The target is a putative LAGLIDADG homing endonuclease from Ulotrichales.

Target sequence: MLKSIKQNENKPCTFGAGQKGDCQKYISIHAPKAKKAVSEEEFGHFLAGLIDSDGSIAKPGYVQIDFHTNDISVAYYIKKRIGYGKISQEKKRFSVRYRCTPTPGLVLIADLIRNKLKHSSKIDQFNSRLVPKLNCDPTTYTDCDILQNHWLAGFIQGDGCLSILQCKNRNKTSLKSTIVIQISQKTEKLLSLIQTYLGGYVGYRKSQDTFYYITGSFTSAVLFINYLDRFQLMGNKLTQYWLWRKAYLVFQTGLHLTPKGEAKLSLKKAQLSKLRANKLETLSQDDLDYRLQAKLKRKAKRSASTVTE

Starting binder sequence: MSADDLMEVLFEFYNQTDDPEDMHMAIEFIEFLQAQAEQGPVSDETLDKIIELLDDSPLFEEILRRYQ

In silico complex, binder last:
């Protein structure tokens, strides 16, 4: 039941020095042979996930996908698989853009992704911008088990953030650690879909008008690992996943409670941080000041509204 | 209180809360503090801003008291 998953996701994993026999949370210590999207059907799901996260179908009928500079190899892979399109750099944003404009390429992309897109805005773009241009069949939302195809791998490739959190214990002699996957979206629907299959938490930040998904527990982390071990990420994100997966293995063995395991987690955290995009999406001092000013304005408004005539 | 102390409070807050906004804020503030600490000592003013942003949460305040 989703209710029991939510309750478990707020609590630390019960993996510890004493109880390592729970096979429901065990993953293989060896790197699995993940499935690449070899067939056109499999690649179509992966491509649809990429477009649902970081892609768009522009008004002239172009298909675009944005990548971090560190994943330029994925952009070239997409170009090679489709056989059309151009790759350009947006140097001010540290990003790389794949763009397909030729009609034969657009026909191929439309055929690959038809009935595989899940983001309502991208479905609307397909039907309002590609369908009239290509005189082709429209796309519709198709309800499917996202754990059985590459759509989610494509989506995580674009919008997934894998991290290791760590802090010093009160006594300063040891470290506390955990692992997290986060995803941000303007709309709730796809995050709720992920929550349904993988557990975790979906929240809303009113000040940014943005929804957030957070794994929140090792239960959800294991579900992601079971999926991503079967459905391969690519390029720099795959390397990030491998480091993140190795961090989970430290928890699985109970070594996170030892100085050696803590050092291993710190190393994986540092390696993971170097692989993330150079422009990390962390708060700034200005962000703190803005949030604090907004809070003070709400408090002042509340106090003023209590004044009686 | 030090940046390390506040990060531990935020870590415990993350672990104990059911509220996804609380979880998200805890992660954001931990990562912010770690990035700031790499550049130099984190000012008391910065620590106080984070504490003030979370002071409407009884759970956060309860955890904070245990570390003071």
């Amino acid at each position: 039941m989703l209710k029991s998953i939510k309750q478990n996701e707020n609590k630390p994993c019960t993996f510890g020095a004493g109880q390592k026999g729970d096979c429901q949370k065990y993953i293989s210590i060896h790197a699995p042979k993940a499935k690449k999207a070899v067939s056109e059907e499999e690649f179509g799901h992966f491509l649809a996930g990429l477009i649902d996260s970081d892609g768009s179908i522009a008004k002239p009928g172009y298909v675009q996908i944005d990548f971090h500079t560190n994943d330029i190899s994925v952009a070239y892979y997409i170009k090679k698989r489709i056989g059309y399109g151009k790759i350009s750099q947006e140097k001010k944003r540290f990003s790389v853009r794949y763009r397909c404009t030729p009609t034969p390429g657009l026909v191929l992309i439309a055929d690959l992704i038809r009935n595989k897109l899940k983001h309502s805005s991208k479905i609307d773009q397909f039907n309002s911008r590609l369908v009239p241009k290509l005189n082709c069949d429209p796309t519709t939302y198709t309800d499917c088990d996202i754990l059985q195809n590459h759509w989610l791998a494509g989506f995580i490739q674009g919008d997934g953030c894998l991290s290791i959190l760590q802090c010093k214990n009160r006594n300063k002699t040891s470290l506390k650690s955990t692992i997290v996957i986060q995803i941000s979206q303007k709309t709730e629907k796809l995050l709720s879909l992920i929550q349904t299959y993988l557990g975790g938490y979906v929240g809303y930040r009113k000040s940014q008008d943005t929804f957030y998904y957070i794994t929140g527990s090792f239960t959800s982390a294991v579900l992601f690992i079971n999926y991503l071990d079967r459905f391969q990420l690519m390029g720099n994100k795959l390397t990030q996943y491998w480091l993140w997966r190795k961090a989970y293995l430290v928890f699985q063995t109970g070594l996170h409670l030892t100085p050696k395991g803590e050092a291993k987690l710190s190393l994986k955290k540092a390696q993971l941080s170097k692989l993330r995009a150079n422009k990390l999406e962390t708060l700034s001092q200005d962000d703190l000041d803005y949030r604090l000013q907004a809070k003070l304005k709400r408090k002042a408004k509340r106090s003023a509204s209590t004044v009686t005539e | 209180m030090s940046a390390d102390d506040l990060m531990e409070v935020l870590f415990e807050f993350y672990n104990q809360t059911d509220d996804p906004e609380d979880m998200h804020m805890a992660i954001e503030f931990i990562e912010f503090l770690q990035a700031q600490a790499e550049q130099g000592p984190v000012s008391d003013e910065t620590l106080d801003k984070i504490i003030e942003l979370l002071d409407d949460s009884p759970l956060f305040e309860e955890i904070l008291r245990r570390y003071q």

Every structure and outcome here is a computed prediction, and none is measured in the laboratory.

Problem. What is the likely effect of swapping the binder's glutamate 21 to lysine and methionine 25 to aspartate?

Solution. A predicted gain in binding. In helix 2, Met25 only grazes the target's Arg205 and Arg291, whereas the negative Asp25 forms salt bridges with both. Lys21 brings a like charge near target Arg205, so Asp25 seems the likelier contributor, though the swaps are not separated here. This candidate becomes the parent sequence.

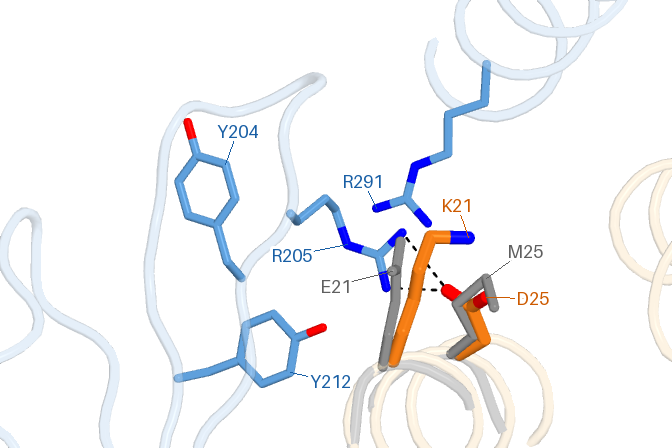
Methionine 25 to aspartate and glutamate 21 to lysine, with old side chains gray, new ones orange, and target residues including Arg205 and Arg291 blue. Here and below, any dashes link polar atoms that lie close in one sampled model; the description keeps to bonds found in a majority of the models.

Problem. Can you tell whether swapping phenylalanine 11 to tryptophan, asparagine 15 to glutamate, proline 20 to serine and methionine 23 to arginine alters binding?

Solution. Yes, predicted binding benefits. In helix 2, Arg23 trades methionine's packing against target Tyr201 for a salt bridge to target Glu9 and a hydrogen bond to neighbouring Asn10. In helix 1, Trp11 covers the same target residues as phenylalanine, including Leu165, Cys167 and Thr178. The binder's Glu15 and Ser20 make only glancing contact. Arginine's polar partners may explain the gain, but no swap is isolated. All four enter the parent sequence.

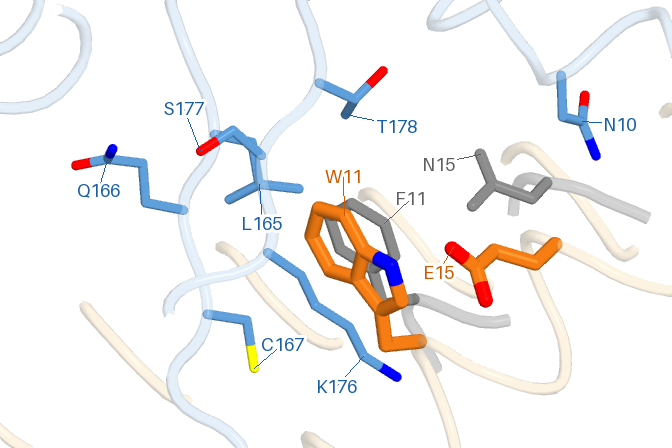
Phenylalanine 11 to tryptophan and asparagine 15 to glutamate, with target Asn10, Leu165, Cys167 and Lys176.

Problem. Up, down or flat: how does swapping tryptophan 11 to phenylalanine and lysine 21 to glutamate affect binding?

Solution. Flat, as modelled. Phe11 loses target Leu165 but keeps the rest of that patch, and either side chain at binder position 21 rests against target Tyr201. Unless their effects cancel, these reversions suggest that the earlier gains come from other swaps. The parent sequence stays.

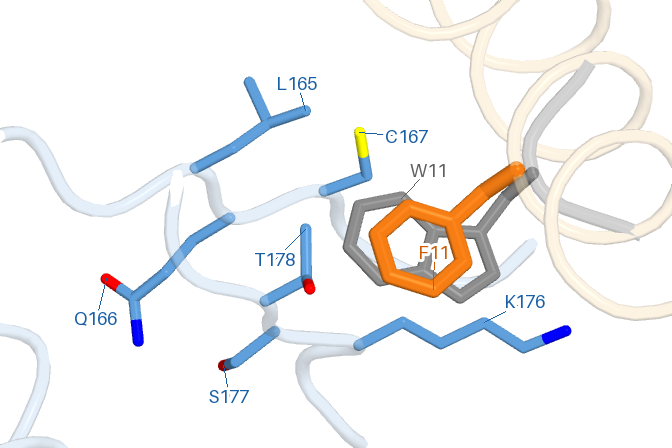
Tryptophan 11 to phenylalanine beside target Leu165, Cys167 and Thr178.

Problem. Would glutamate 28 to phenylalanine and glutamine 34 to methionine be worth keeping?

Solution. No, predicted binding declines. Glu28, in helix 2, forms salt bridges with the target's Arg205 and Arg291 and a hydrogen bond with its Tyr212. Phenylalanine offers only packing in return. Met34 likewise replaces a hydrogen bond to the backbone of target Gln166 with packing. Nonpolar contact apparently fails to repay the lost polar bonds.

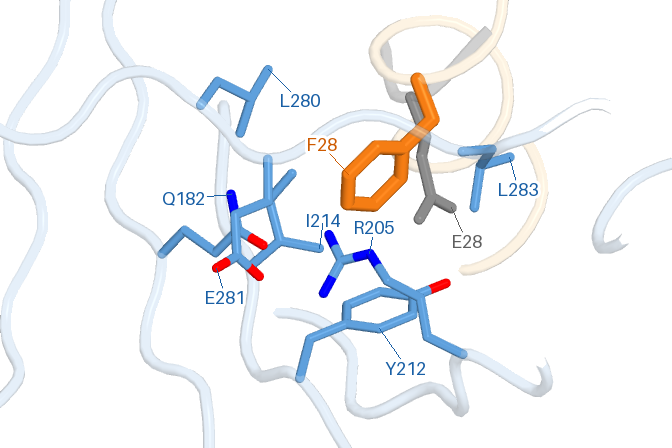
Glutamate 28 to phenylalanine among target Gln182, Arg205, Tyr212 and Ile214.

Problem. What is the likely effect of methionine 7 to glutamate, tryptophan 11 to phenylalanine, lysine 21 to glutamate and glutamate 45 to serine?

Solution. No real change is predicted. The binder's Phe11 and Glu21 behave as before. Glu7, in helix 1, largely gives up methionine's contact with target Cys167, which therefore looks dispensable. Position 45, in helix 3, has no lasting target contact either way. The parent sequence is retained.

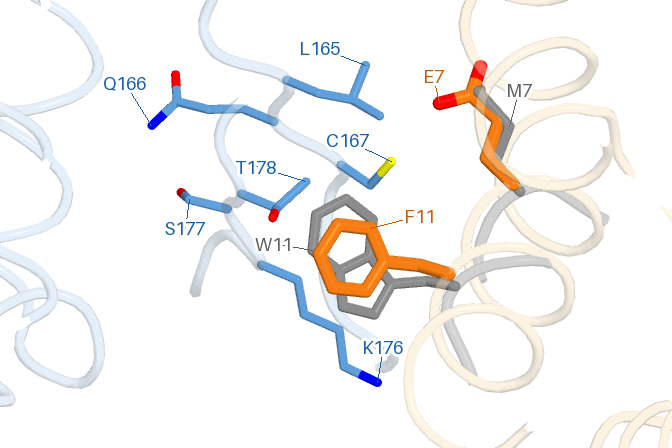
Tryptophan 11 to phenylalanine and methionine 7 to glutamate near target Leu165, Cys167 and Lys176.

Problem. Can you tell whether tyrosine 14 to asparagine, arginine 23 to asparagine, glutamate 28 to tyrosine and alanine 35 to asparagine alter binding?

Solution. Yes, predicted binding suffers greatly, and the candidate is dropped. The short Asn14 and Asn23 disengage, losing tyrosine's hydrogen bonds to target Asn10, Thr178 and Gly216 and arginine's salt bridge to target Glu9. Tyr28 hydrogen-bonds to target Gln182 and Arg205 but lacks the charge for salt bridges. Binder position 35 remains peripheral. Losses at several sites probably add up, in unknown shares.

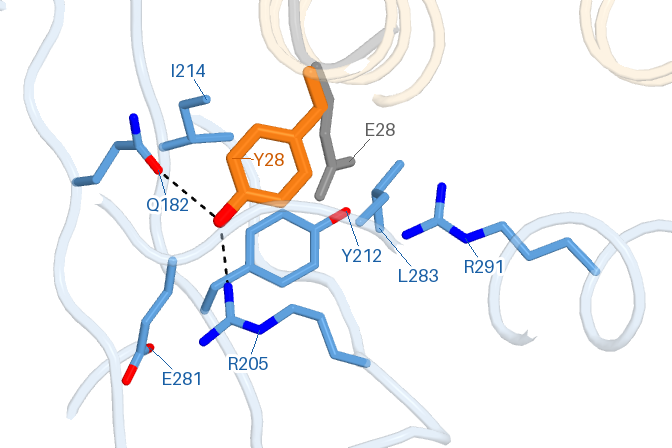
Glutamate 28 to tyrosine among target Gln182, Arg205, Tyr212 and Arg291.

Problem. Up, down or flat: where does binding go with tyrosine 14 to leucine and lysine 21 to arginine?

Solution. Flat, by prediction, so the parent sequence stands. Arg21 lies against target Tyr201 as lysine does. Leu14, in helix 1, keeps none of tyrosine's target contacts. That network seems to matter less than its appearance suggests, and losing it probably does not alone explain the previous candidate's fall.

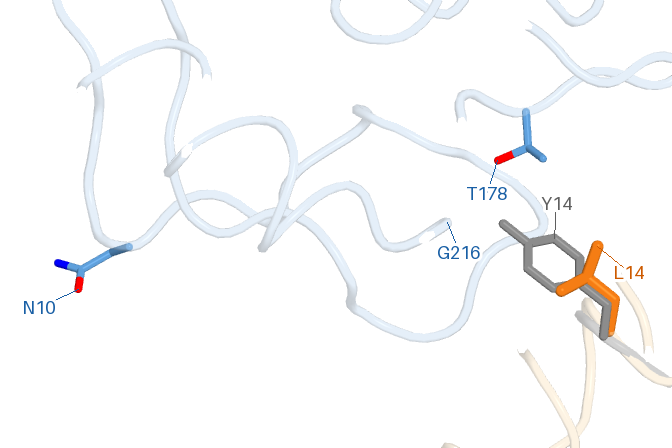
Tyrosine 14 to leucine with target Asn10, Thr178 and Gly216.

Problem. Would tryptophan 11 to glutamine, lysine 21 to phenylalanine, histidine 24 to lysine and glutamate 28 to arginine be worth adopting?

Solution. No, predicted binding falls sharply. The candidate cannot be placed reliably on the target, so only the old contacts offer clues. Arg28 would put positive charge beside target Arg205 and Arg291, Gln11 removes a broad aromatic surface, and Lys24 replaces a ring nestled against target Tyr201 and Ile214. Any of these could contribute.

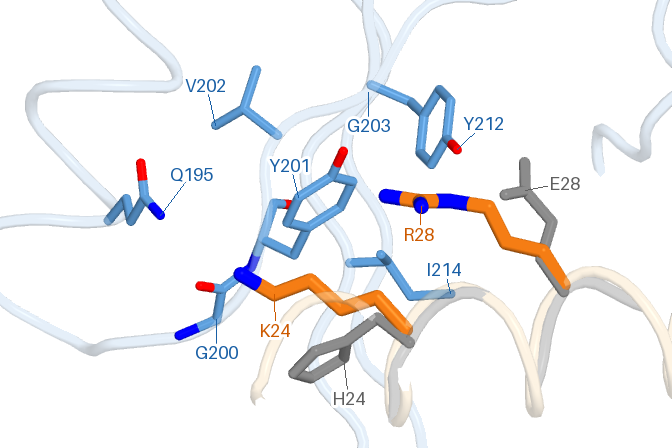
Glutamate 28 to arginine and histidine 24 to lysine, laid onto the parent's pose, with target Tyr201, Tyr212 and Ile214.

Problem. What is the likely effect of phenylalanine 32 to alanine and leucine 53 to proline?

Solution. A large predicted loss. Phe32, in helix 2, spreads across target Leu283, Ser284, Gln285 and Leu288, a surface alanine is too small to cover. Pro53 keeps leucine's contact with target Leu292 but loses target Arg291, and proline may distort helix 3. Binder Ile50 also leaves target Leu288. Disrupted hydrophobic packing is a plausible cause, and neither swap is kept.

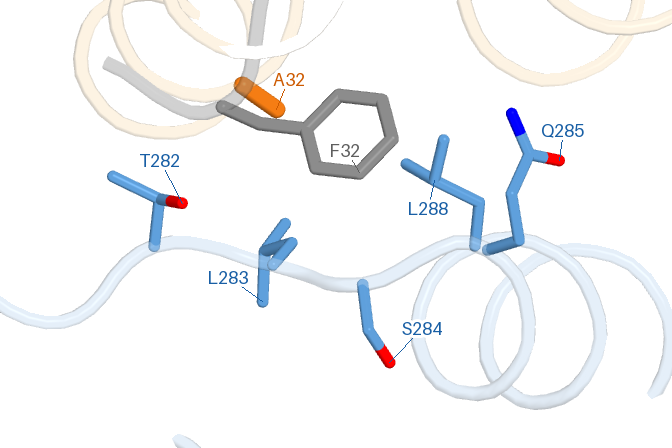
Phenylalanine 32 to alanine beside target Leu283, Ser284, Gln285 and Leu288.

Problem. Can you tell whether threonine 17 to leucine and alanine 35 to tyrosine alter binding?

Solution. Binding is expected to hold. Position 17, in a binder loop, loses only a faint touch on target Asn10, while Tyr35, despite its bulk, merely brushes target Thr282 as alanine does. Both appear to lie at the interface's rim. The parent sequence is unchanged.

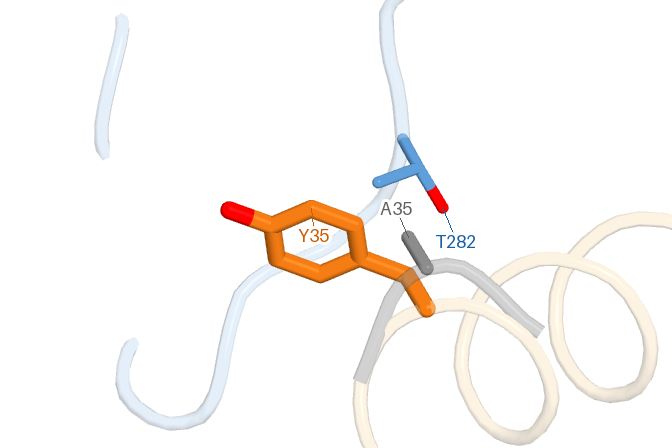
Alanine 35 to tyrosine near target Thr282.

Problem. Up, down or flat: how do aspartate 18 to glutamate, glutamine 34 to tyrosine, leucine 53 to valine and leucine 54 to phenylalanine affect binding?

Solution. Far down in the prediction, so the candidate is discarded. No dependable bound structure emerges, leaving the cause uncertain. In the parent, Gln34 bonds to the backbone of target Gln166 and Leu53 leans on target Arg291 and Leu292, while the binder's Asp18 and Leu54 make little or no contact. Valine suits helices less well than leucine, and Phe54 might crowd the binder's own fold.

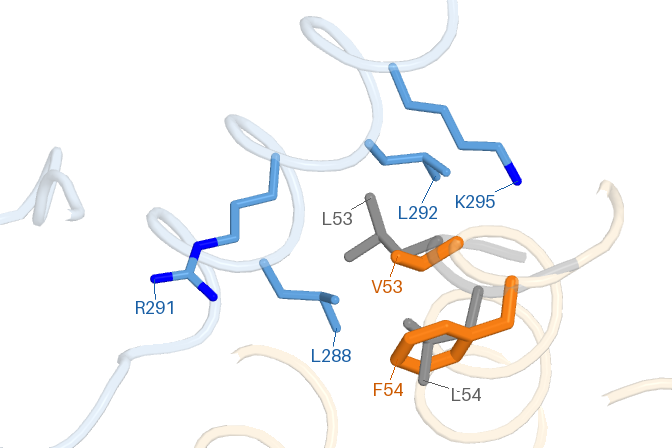
Leucine 53 to valine and leucine 54 to phenylalanine with target Arg291, Leu292 and Lys295.

Problem. Would lysine 21 to tryptophan and phenylalanine 29 to methionine be worth keeping?

Solution. No, modelled binding drops steeply. Phe29, in helix 2, touches target Leu283 and Leu288, whereas methionine reaches only the latter. Trp21 loses target Tyr201, and binder Glu28 loses its salt bridge to target Arg205. The rigid ring at binder position 29 may help seat the helix, although tryptophan could share the blame.

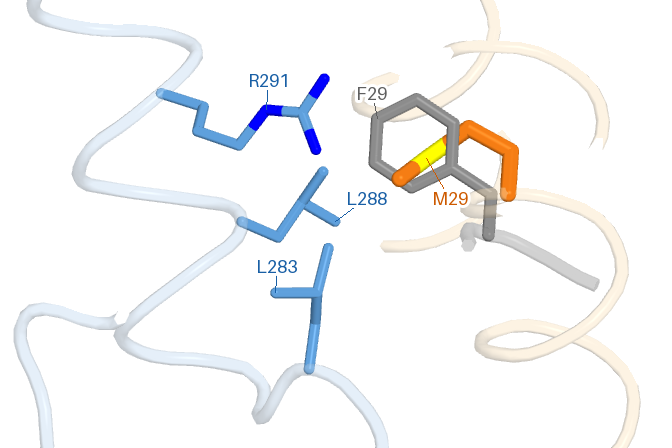
Phenylalanine 29 to methionine beside target Leu283, Leu288 and Arg291.

Problem. What is the likely effect of tyrosine 14 to phenylalanine and isoleucine 30 to methionine?

Solution. Little change in predicted binding. Without the hydroxyl, Phe14 loses hydrogen bonds to target Thr178 and Gly216 but still lies against that threonine, again suggesting those bonds are optional. Met30, in helix 2, preserves isoleucine's nonpolar contact with target Leu165. The parent sequence stays.

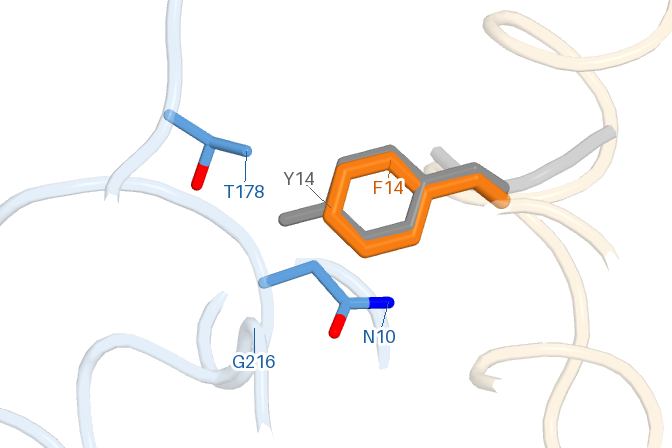
Tyrosine 14 to phenylalanine with target Asn10, Thr178 and Gly216.

Problem. Can you tell whether isoleucine 30 to valine and leucine 53 to methionine alter binding?

Solution. Predicted binding holds, and neither swap is carried forward. Binder position 30 shifts from the target's Leu165 to its Cys167. Met53 retains target Arg291 and Leu292 and also reaches target Lys295. Unlike proline or valine, methionine is long and comfortable in a helix, which may let it stand in for leucine.

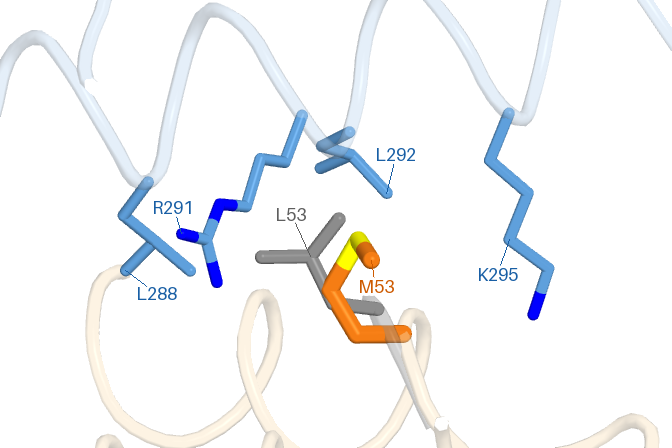
Leucine 53 to methionine beside target Arg291, Leu292 and Lys295.

Problem. Up, down or flat: how do aspartate 5 to alanine, histidine 24 to arginine, phenylalanine 32 to histidine and glutamine 34 to aspartate affect binding?

Solution. Down, as computed, so the parent sequence remains. Ala5 forfeits a salt bridge to target Arg170. Arg24 keeps the target's Tyr201 but leaves its Ile214, Thr215 and Gly216. The more polar His32 holds only target Leu283 from phenylalanine's patch. Asp34 gains a salt bridge to target Lys269, apparently too little to offset the combined losses.

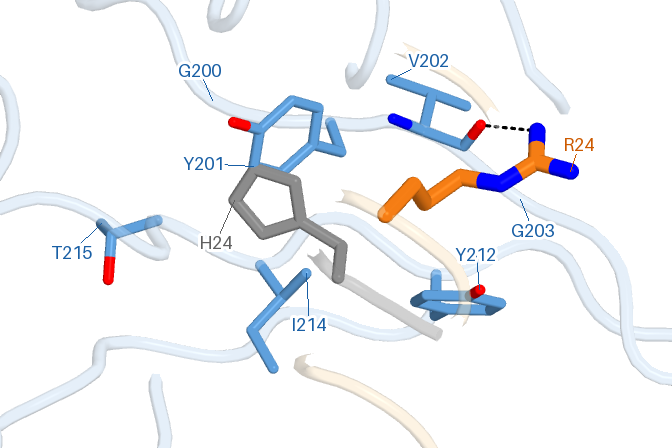
Histidine 24 to arginine among target Tyr201, Val202, Gly203 and Ile214.

The best design overall is the second candidate, predicted to bind far better than the start, with a confidently modelled interface. It carries Trp11, Glu15, Ser20, Lys21, Arg23 and Asp25.

Final binder sequence: MSADDLMEVLWEFYEQTDDSKDRHDAIEFIEFLQAQAEQGPVSDETLDKIIELLDDSPLFEEILRRYQ

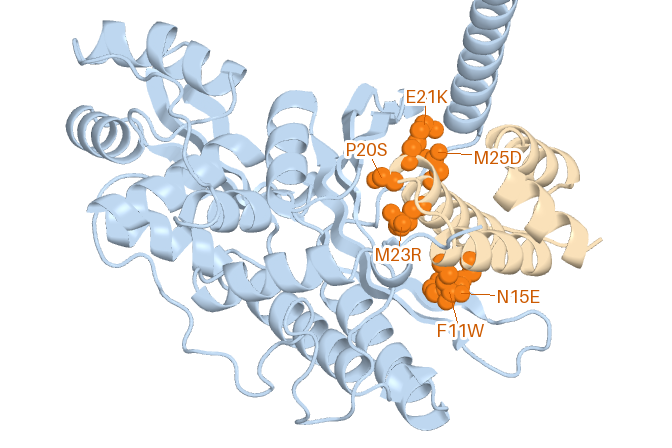
The whole final complex, with the target pale blue, the binder pale orange and side chains that differ from the start as orange spheres.

The predictions favor acidic side chains at binder positions 25 and 28, facing the target's Arg205 and Arg291, and an arginine at 23 that reaches target Glu9. They also favor phenylalanines at binder positions 29 and 32 and leucine or methionine at 53, covering the target's Leu283, Leu288 and Leu292. On the binder, an aromatic ring at 11, histidine at 24 and glutamine at 34 are prudent to retain, while positions 7, 17, 30 and 45 tolerate the swaps tried, 14 accepts leucine or phenylalanine, and 21 accepts either charge.

Because the swaps come in groups, these assignments remain inferences. Within that limit, the predictions argue against removing or reversing the binder's charge at 28, replacing its phenylalanines at 29 and 32 with smaller or more polar side chains, and placing poor helix formers at 53.